# Side-chain swaps in a minibinder against a response regulatory domain

Target sequence: MAKRILVIDDSRLNLGIISQALSQAGFEVATANNGNEGLEKFKKEKIDLVILDLILPGLDGFGFLQICKNDPLIKHIPVIVLTGRDSLEEIEKTKRLGALECFVKHRMPPNKIKDYIKSYFNQWK

Starting binder sequence: SMSQEEKDAYLRRAARALLFLLRRGLGDDETFDAYWEAFYRQARRLRRGERPDRDPFYEFDEDEDDAELEEYFEELSPEDIRAFARDLEAA

Structure prediction before any mutation:
Amino acid sequence: MAKRILVIDDSRLNLGIISQALSQAGFEVATANNGNEGLEKFKKEKIDLVILDLILPGLDGFGFLQICKNDPLIKHIPVIVLTGRDSLEEIEKTKRLGALECFVKHRMPPNKIKDYIKSYFNQWK
Amino acid sequence: SMSQEEKDAYLRRAARALLFLLRRGLGDDETFDAYWEAFYRQARRLRRGERPDRDPFYEFDEDEDDAELEEYFEELSPEDIRAFARDLEAA
């Protein structure tokens, strides 16, 4: 059974790179270029995990987390945050808001993100 | 110093190498990790107005055709490439 991952990032190239790595691992991938589009897809599609950029046009990643983690229909779906900055304050804030993990983008190439997600879902087998 | 066009061409070639390796299933290879780290380091240098000090991407062999990859990159603007570079090093 293929899991469906929603990737939310305003970078078309990053979406392409992450999507390629996840698709090759057998995941279905949905993409969104901004927080509002991401939230709409999160509520309308069956999403098993979200990869979220903090810096987004419109609804930013912190706002996205607050909304989805207060929605009883989707709050239990894991959200992994990727950030461009190695900021302990931002990392702690995303975890307080309910993110599963917060990773620094340059230290988490797409292959390592893929492996983390595979391991996460495999612990339920 | 490098023109914006030279910076854009460098970043485009580097991003292309990363995607090429991923599409060939080499994302787990230590070569990919080295290219990922090199992309980050060189993007930071370019943003600071410096020239690349080392460029493993010039040694990248692209002899095999990948029509889907070329079509994908034909749709990307220079700003799409710059946005990716900024996201890796955003403050």

The target is a response regulatory domain-containing protein from an unclassified Candidatus Omnitrophota bacterium, and the binder is a helical minibinder of 91 residues. The site spans the target helix that runs from R12 to Q24, the stretch from K105 to D115, and an acidic cluster made of D9, D10 and D53.

All structures and outcomes here are computed predictions, with no experiment to confirm them. Each variant is built on the parent, meaning the best design so far, and is compared with it. Swaps always refer to binder residues.

## 1. Y72F

Y72F, in binder helix 3, gives a large predicted gain. The tyrosine makes a hydrogen bond to the backbone of target R12. Phenylalanine gives up that bond and lies against target L13 and G16 instead, while binder L76 also reaches target L13.

Glycine has no side chain, so it leaves room on a helix surface for a flat ring. Covering this nonpolar patch appears to be worth more than the hydrogen bond. The variant becomes the parent.

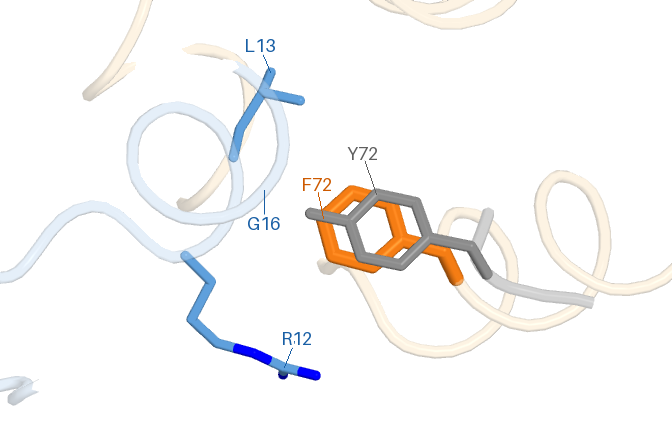
Y72F beside target R12, L13 and G16, with the old side chain in gray, the new one in orange and target residues in blue. Each close-up shows one of several predicted models, with close polar atoms joined by dashes; the discussion ignores those that don't recur across predictions.

## 2. D28E, F72L and D87E

With D28E, F72L and D87E together, predicted binding is much weaker. In helix 3, L72 only grazes target R12 and leaves the L13 and G16 patch. Binder D80 also loses its salt bridge to target R12.

The acidic swaps change little. Loop residue E28 still pairs with target K114 near the like-charged D115. E87, in helix 4, still pairs with target K105 and sits near D9 and D53, now also D10. The missing ring is a plausible cause, though it is not tested alone. The parent is unchanged.

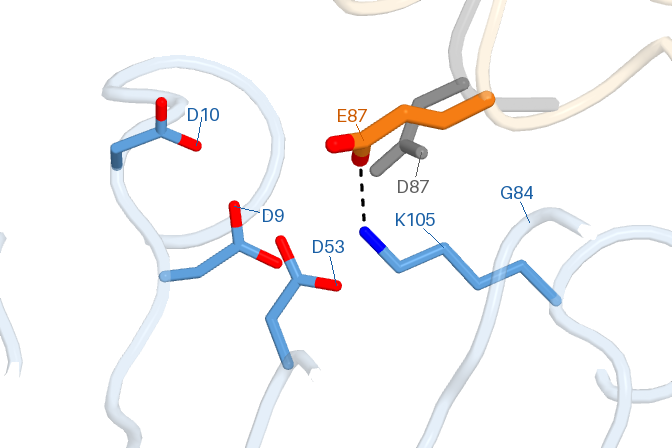
D87E with target D9, D10, D53, G84 and K105.

## 3. R23L, Y40S and E75Q

The combination of R23L, Y40S and E75Q scores below the parent. In helix 1, L23 still rests on target Q20, but the hydrogen bonds to Q20 and Q24 are gone. In helix 2, the small S40 hardly reaches target H106, on which the tyrosine rests. In helix 3, Q75 turns a salt bridge with target R12 into a neutral hydrogen bond.

Each swap gives something up, so the loss cannot be assigned to any one of them. None is kept.

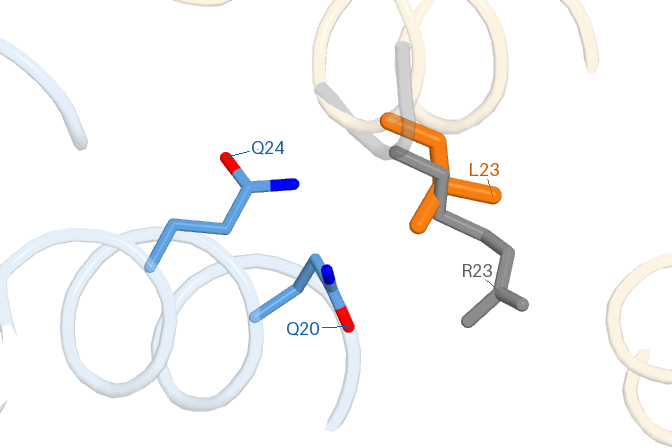
R23L with target Q20 and Q24.

## 4. W36Y and F72L

Pairing W36Y with F72L is predicted to impair binding severely. In helix 2, tyrosine preserves the packing against target P109 and P110, but lacks the tryptophan's hydrogen bond to the backbone of target H106. L72 has no lasting contact with the target, and neighbouring binder F73 loses target L13.

Both parts of the site are disturbed at once, and either change could account for the result. The parent stays.

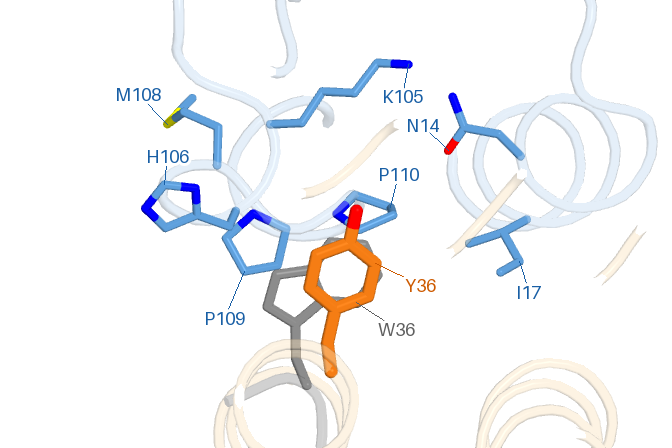
W36Y among target K105, H106, M108, P109 and P110.

## 5. L26G and D33E

The variant carrying L26G and D33E comes out ahead in the prediction. Position 26, in a loop, has no stable target contact before or after. D33 in helix 2 has none either, but the longer glutamate hydrogen-bonds to target N111 and lies along N111 and K112. Binder F32 gains contact with target N111, while binder D28 loses its salt bridge to target K114.

The extra reach of glutamate is the visible explanation, although glycine could also help by letting the loop settle differently. Both swaps pass into the new parent.

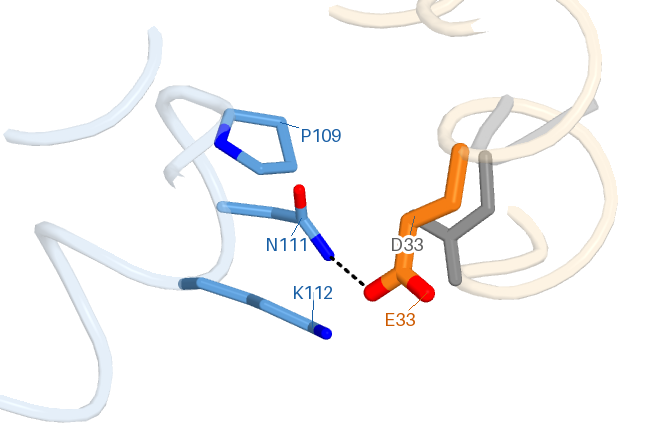
D33E with target P109, N111 and K112.

## 6. Y40F, F72L and E75R

Y40F, F72L and E75R together bring a large predicted loss. F40 rests on target H106 much as tyrosine does. L72 again fails to cover target L13 and G16. R75 keeps a backbone hydrogen bond to target R12, but replaces the salt bridge with a positive side chain near a positive partner.

F72L is now common to several large losses, which suggests that leucine cannot stand in for the ring, though other swaps accompany it each time. The variant is dropped.

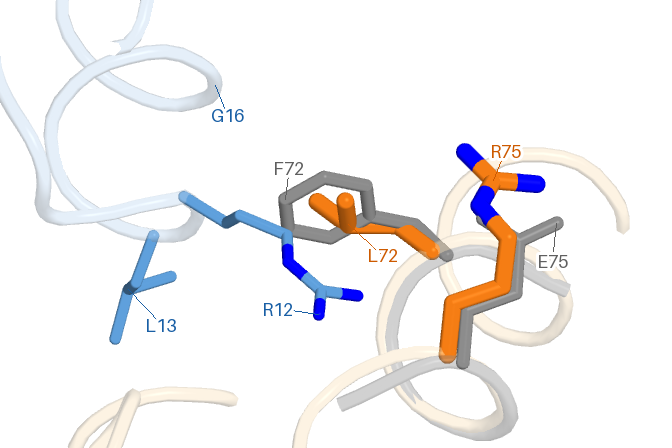
E75R and F72L with target R12, L13 and G16.

## 7. L19M, E37Y and D87K

The set L19M, E37Y and D87K is predicted to improve binding. In helix 1, the flexible M19 keeps the leucine's contacts with target I17 and Q20 and extends to G16. In helix 2, E37 has no steady partner, whereas Y37 lies against target P109, a ring-on-proline arrangement common in proteins.

D87 pairs with target K105 but sits close to the acidic cluster. K87 reverses this: it forms salt bridges with target D9, D10 and D53 and a hydrogen bond to the backbone of I55, at the price of lying near the positive K105. That looks like a good exchange, but the gain belongs to the set as a whole. All three swaps are carried forward.

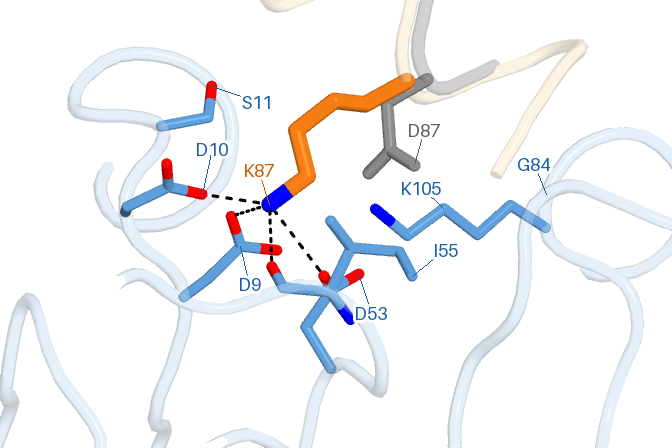
D87K with target D9, D10, D53, I55 and K105.

## 8. E33K and L88V

E33K with L88V comes out behind in the prediction. K33 loses the hydrogen bond to target N111 and only brushes P109, N111 and K112. Its positive charge is also a poor match for that target lysine. In helix 4, the shorter V88 no longer reaches target K105 and H106, against which leucine packs.

Either loss of contact could matter, and neither swap is retained.

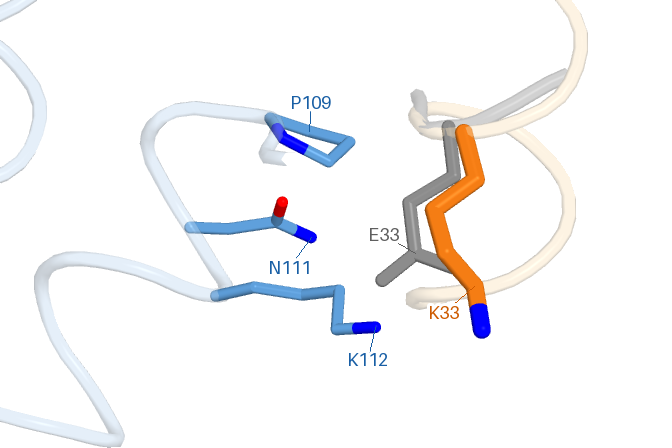
E33K with target P109, N111 and K112.

## 9. F32L

F32L alone scores far below the parent. The phenylalanine in helix 2 covers target P109, P110 and N111, whereas leucine touches only N111. Next door, binder E33 loses its packing against target N111 and K112.

Being hydrophobic is apparently not enough here, and the breadth of the ring seems necessary to reach the prolines. F32 stays.

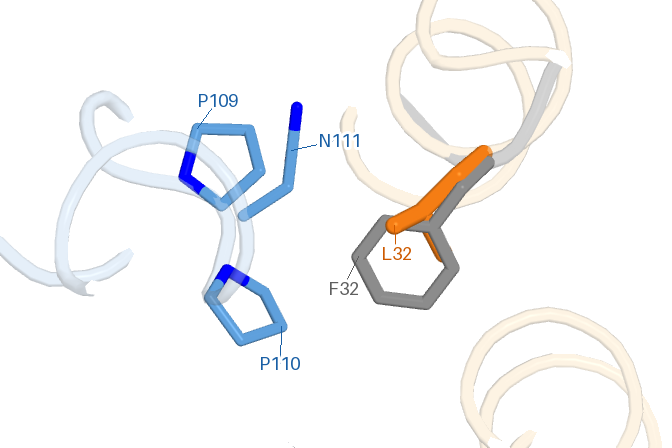
F32L with target P109, P110 and N111.

## 10. E75D and F84Y

Predicted binding is weaker with E75D and F84Y. The shorter D75 has a backbone hydrogen bond to target R12 but loses the glutamate's salt bridge and packing. In helix 4, Y84 contacts target L13, N14 and I17, just as phenylalanine does.

The lost ion pair is the clearer change, though a hydroxyl on this largely nonpolar patch could also carry a cost. The parent is kept.

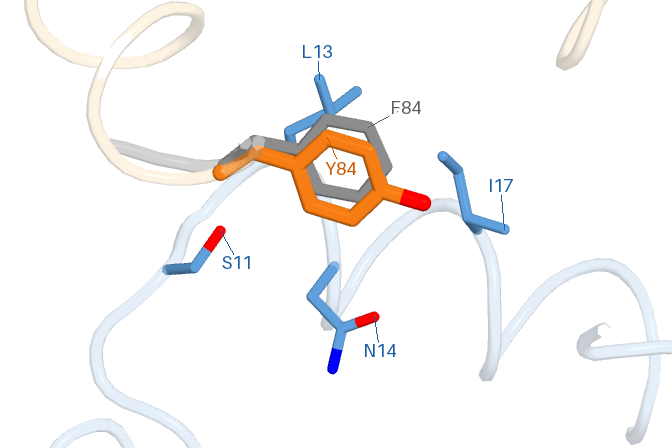
F84Y with target S11, L13, N14 and I17.

## 11. L88H

L88H produces a predicted loss. Leucine packs against target K105 and H106, while histidine makes no consistent target contact. Valine also loses these contacts, so the position seems to suit a nonpolar side chain with leucine's reach. The swap is not adopted.

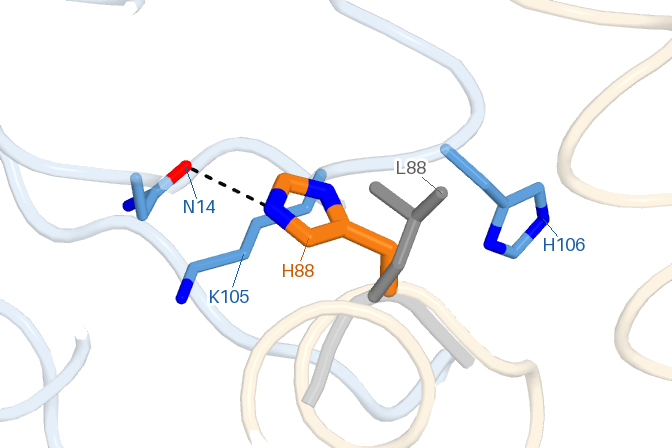
L88H with target N14, K105 and H106.

## 12. W36H

W36H falls far behind the parent in the prediction. Tryptophan hydrogen-bonds to the backbone of target K105 and H106 and covers P109 and P110. The smaller histidine retains only the K105 bond and the P109 contact, and a new salt bridge between binder E33 and target K112 does not make up the difference.

Tyrosine keeps the packing without the hydrogen bonding, and histidine keeps only part of each. Tryptophan probably suits the spot because it supplies both, and it remains in the parent.

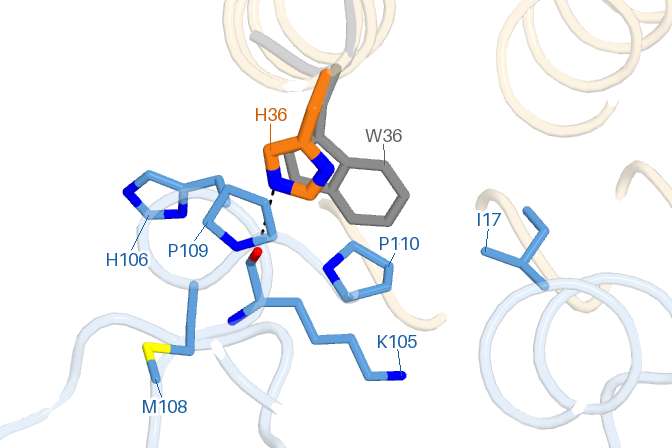
W36H among target K105, H106, M108, P109 and P110.

## 13. Y40V

Y40V scores about level with the parent. Valine still touches target H106, and binder R44 now packs against that histidine and hydrogen-bonds to it. Meanwhile binder W36 loses its bond to the target K105 backbone, and binder L88 loses target H106.

These changes may roughly cancel, so a ring at position 40 seems dispensable. With no clear gain, the parent keeps Y40.

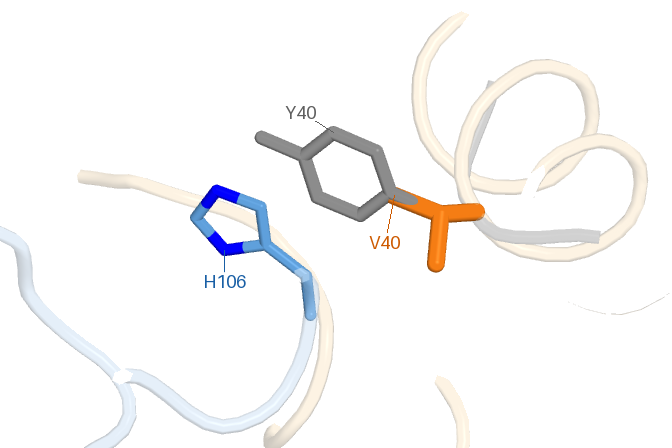
Y40V beside target H106.

## 14. Y40M

Y40M is predicted to impair binding. Methionine also rests on target H106, but binder R44 gains no contact this time. Elsewhere, binder M19, L76 and L88 lose target Q20, L13 and H106 respectively, while binder A15 gains target L13.

The contact at position 40 itself does not explain why methionine fares worse than valine, and a small shift of the whole binder may be involved. The swap is discarded.

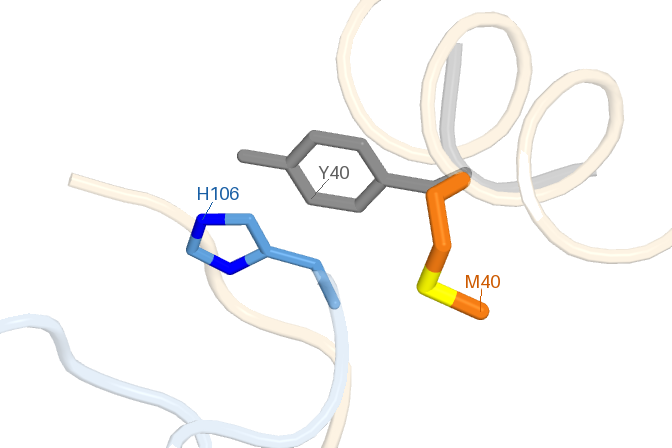
Y40M beside target H106.

## 15. F32H

With F32H, predicted binding is far weaker. Histidine holds none of the phenylalanine's contacts with target P109, P110 and N111, and several contacts with the target helix around L13, I17 and Q20 also go.

Leucine is nonpolar but not aromatic, and histidine is aromatic but smaller and polar. The two results suggest that this position needs a large nonpolar ring. The parent stands.

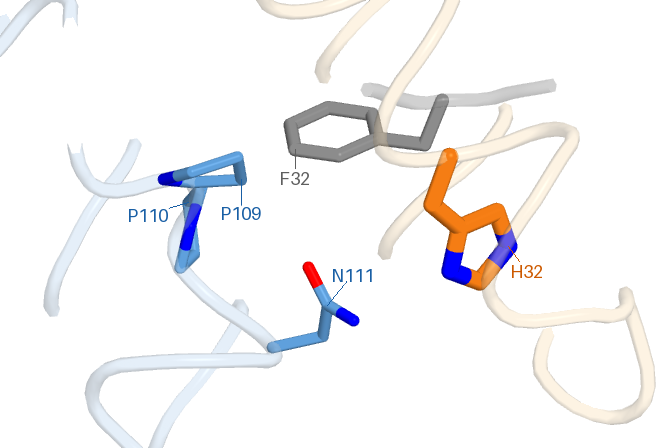
F32H with target P109, P110 and N111.

## 16. K87F

K87F leads to a large predicted loss. Phenylalanine packs against target N14 and K105 and has a backbone hydrogen bond to K105. It gives up the salt bridges to target D9, D10 and D53 and the hydrogen bond to I55.

This single swap supports the inference that the acidic cluster favors a positive partner, which extra packing does not replace. K87 is retained.

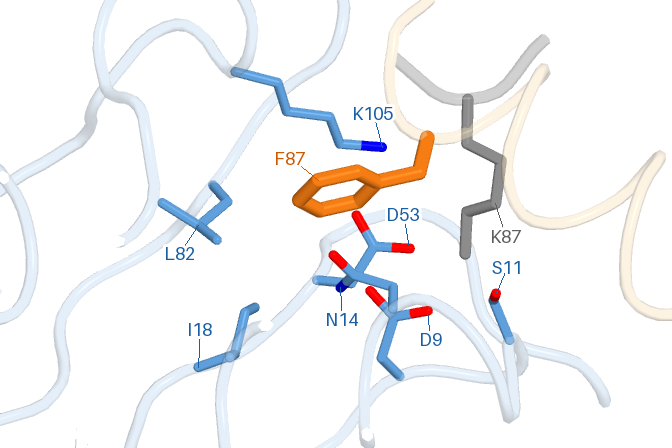
K87F with target D9, N14, D53 and K105.

## The best design

The best design is variant 7, which carries L19M, L26G, D33E, E37Y, Y72F and D87K. Its predicted binding is far stronger than that of the starting design, and its interface is modelled with confidence.

Final binder sequence: SMSQEEKDAYLRRAARALMFLLRRGGGDDETFEAYWYAFYRQARRLRRGERPDRDPFYEFDEDEDDAELEEFFEELSPEDIRAFARKLEAA

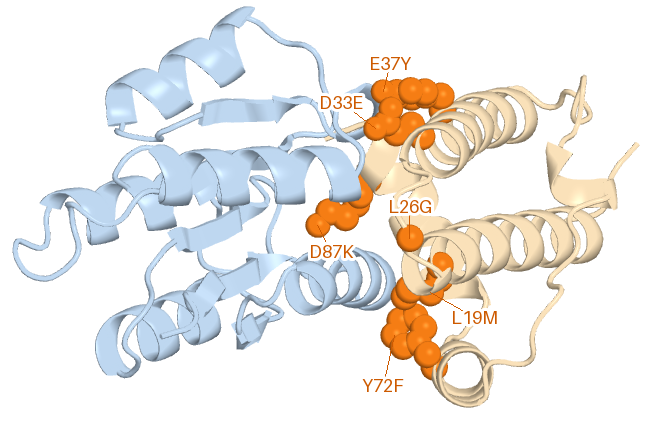
The whole final complex, with the target in pale blue, the binder in pale orange and the side chains that differ from the start as orange spheres.

## What the target wants from a binder

The predictions favor large rings on two nonpolar patches and a positive charge at the acidic cluster. Binder F32 and W36 cover target P109 and P110, with the tryptophan also hydrogen-bonding to the nearby backbone. Binder F72 covers target L13 and G16, where it is preferred to tyrosine. Binder K87 pairs with target D9, D10 and D53.

Around these, the predictions favor leucine at binder position 88, against target K105 and H106. Glutamate at 33 and 75 appears to have the reach for target N111 and R12. Binder M19, R23, Y37 and F84 add contacts, but the evidence for these and for the glutamates comes only from combined swaps. Position 40 accepts tyrosine or valine about equally, while methionine does less well.

The predictions argue against leucine or histidine at 32, histidine at 36 or 88, and trading the charge at 87 for a ring. Less directly, they also disfavor leucine at 72 and positive side chains at 33 and 75.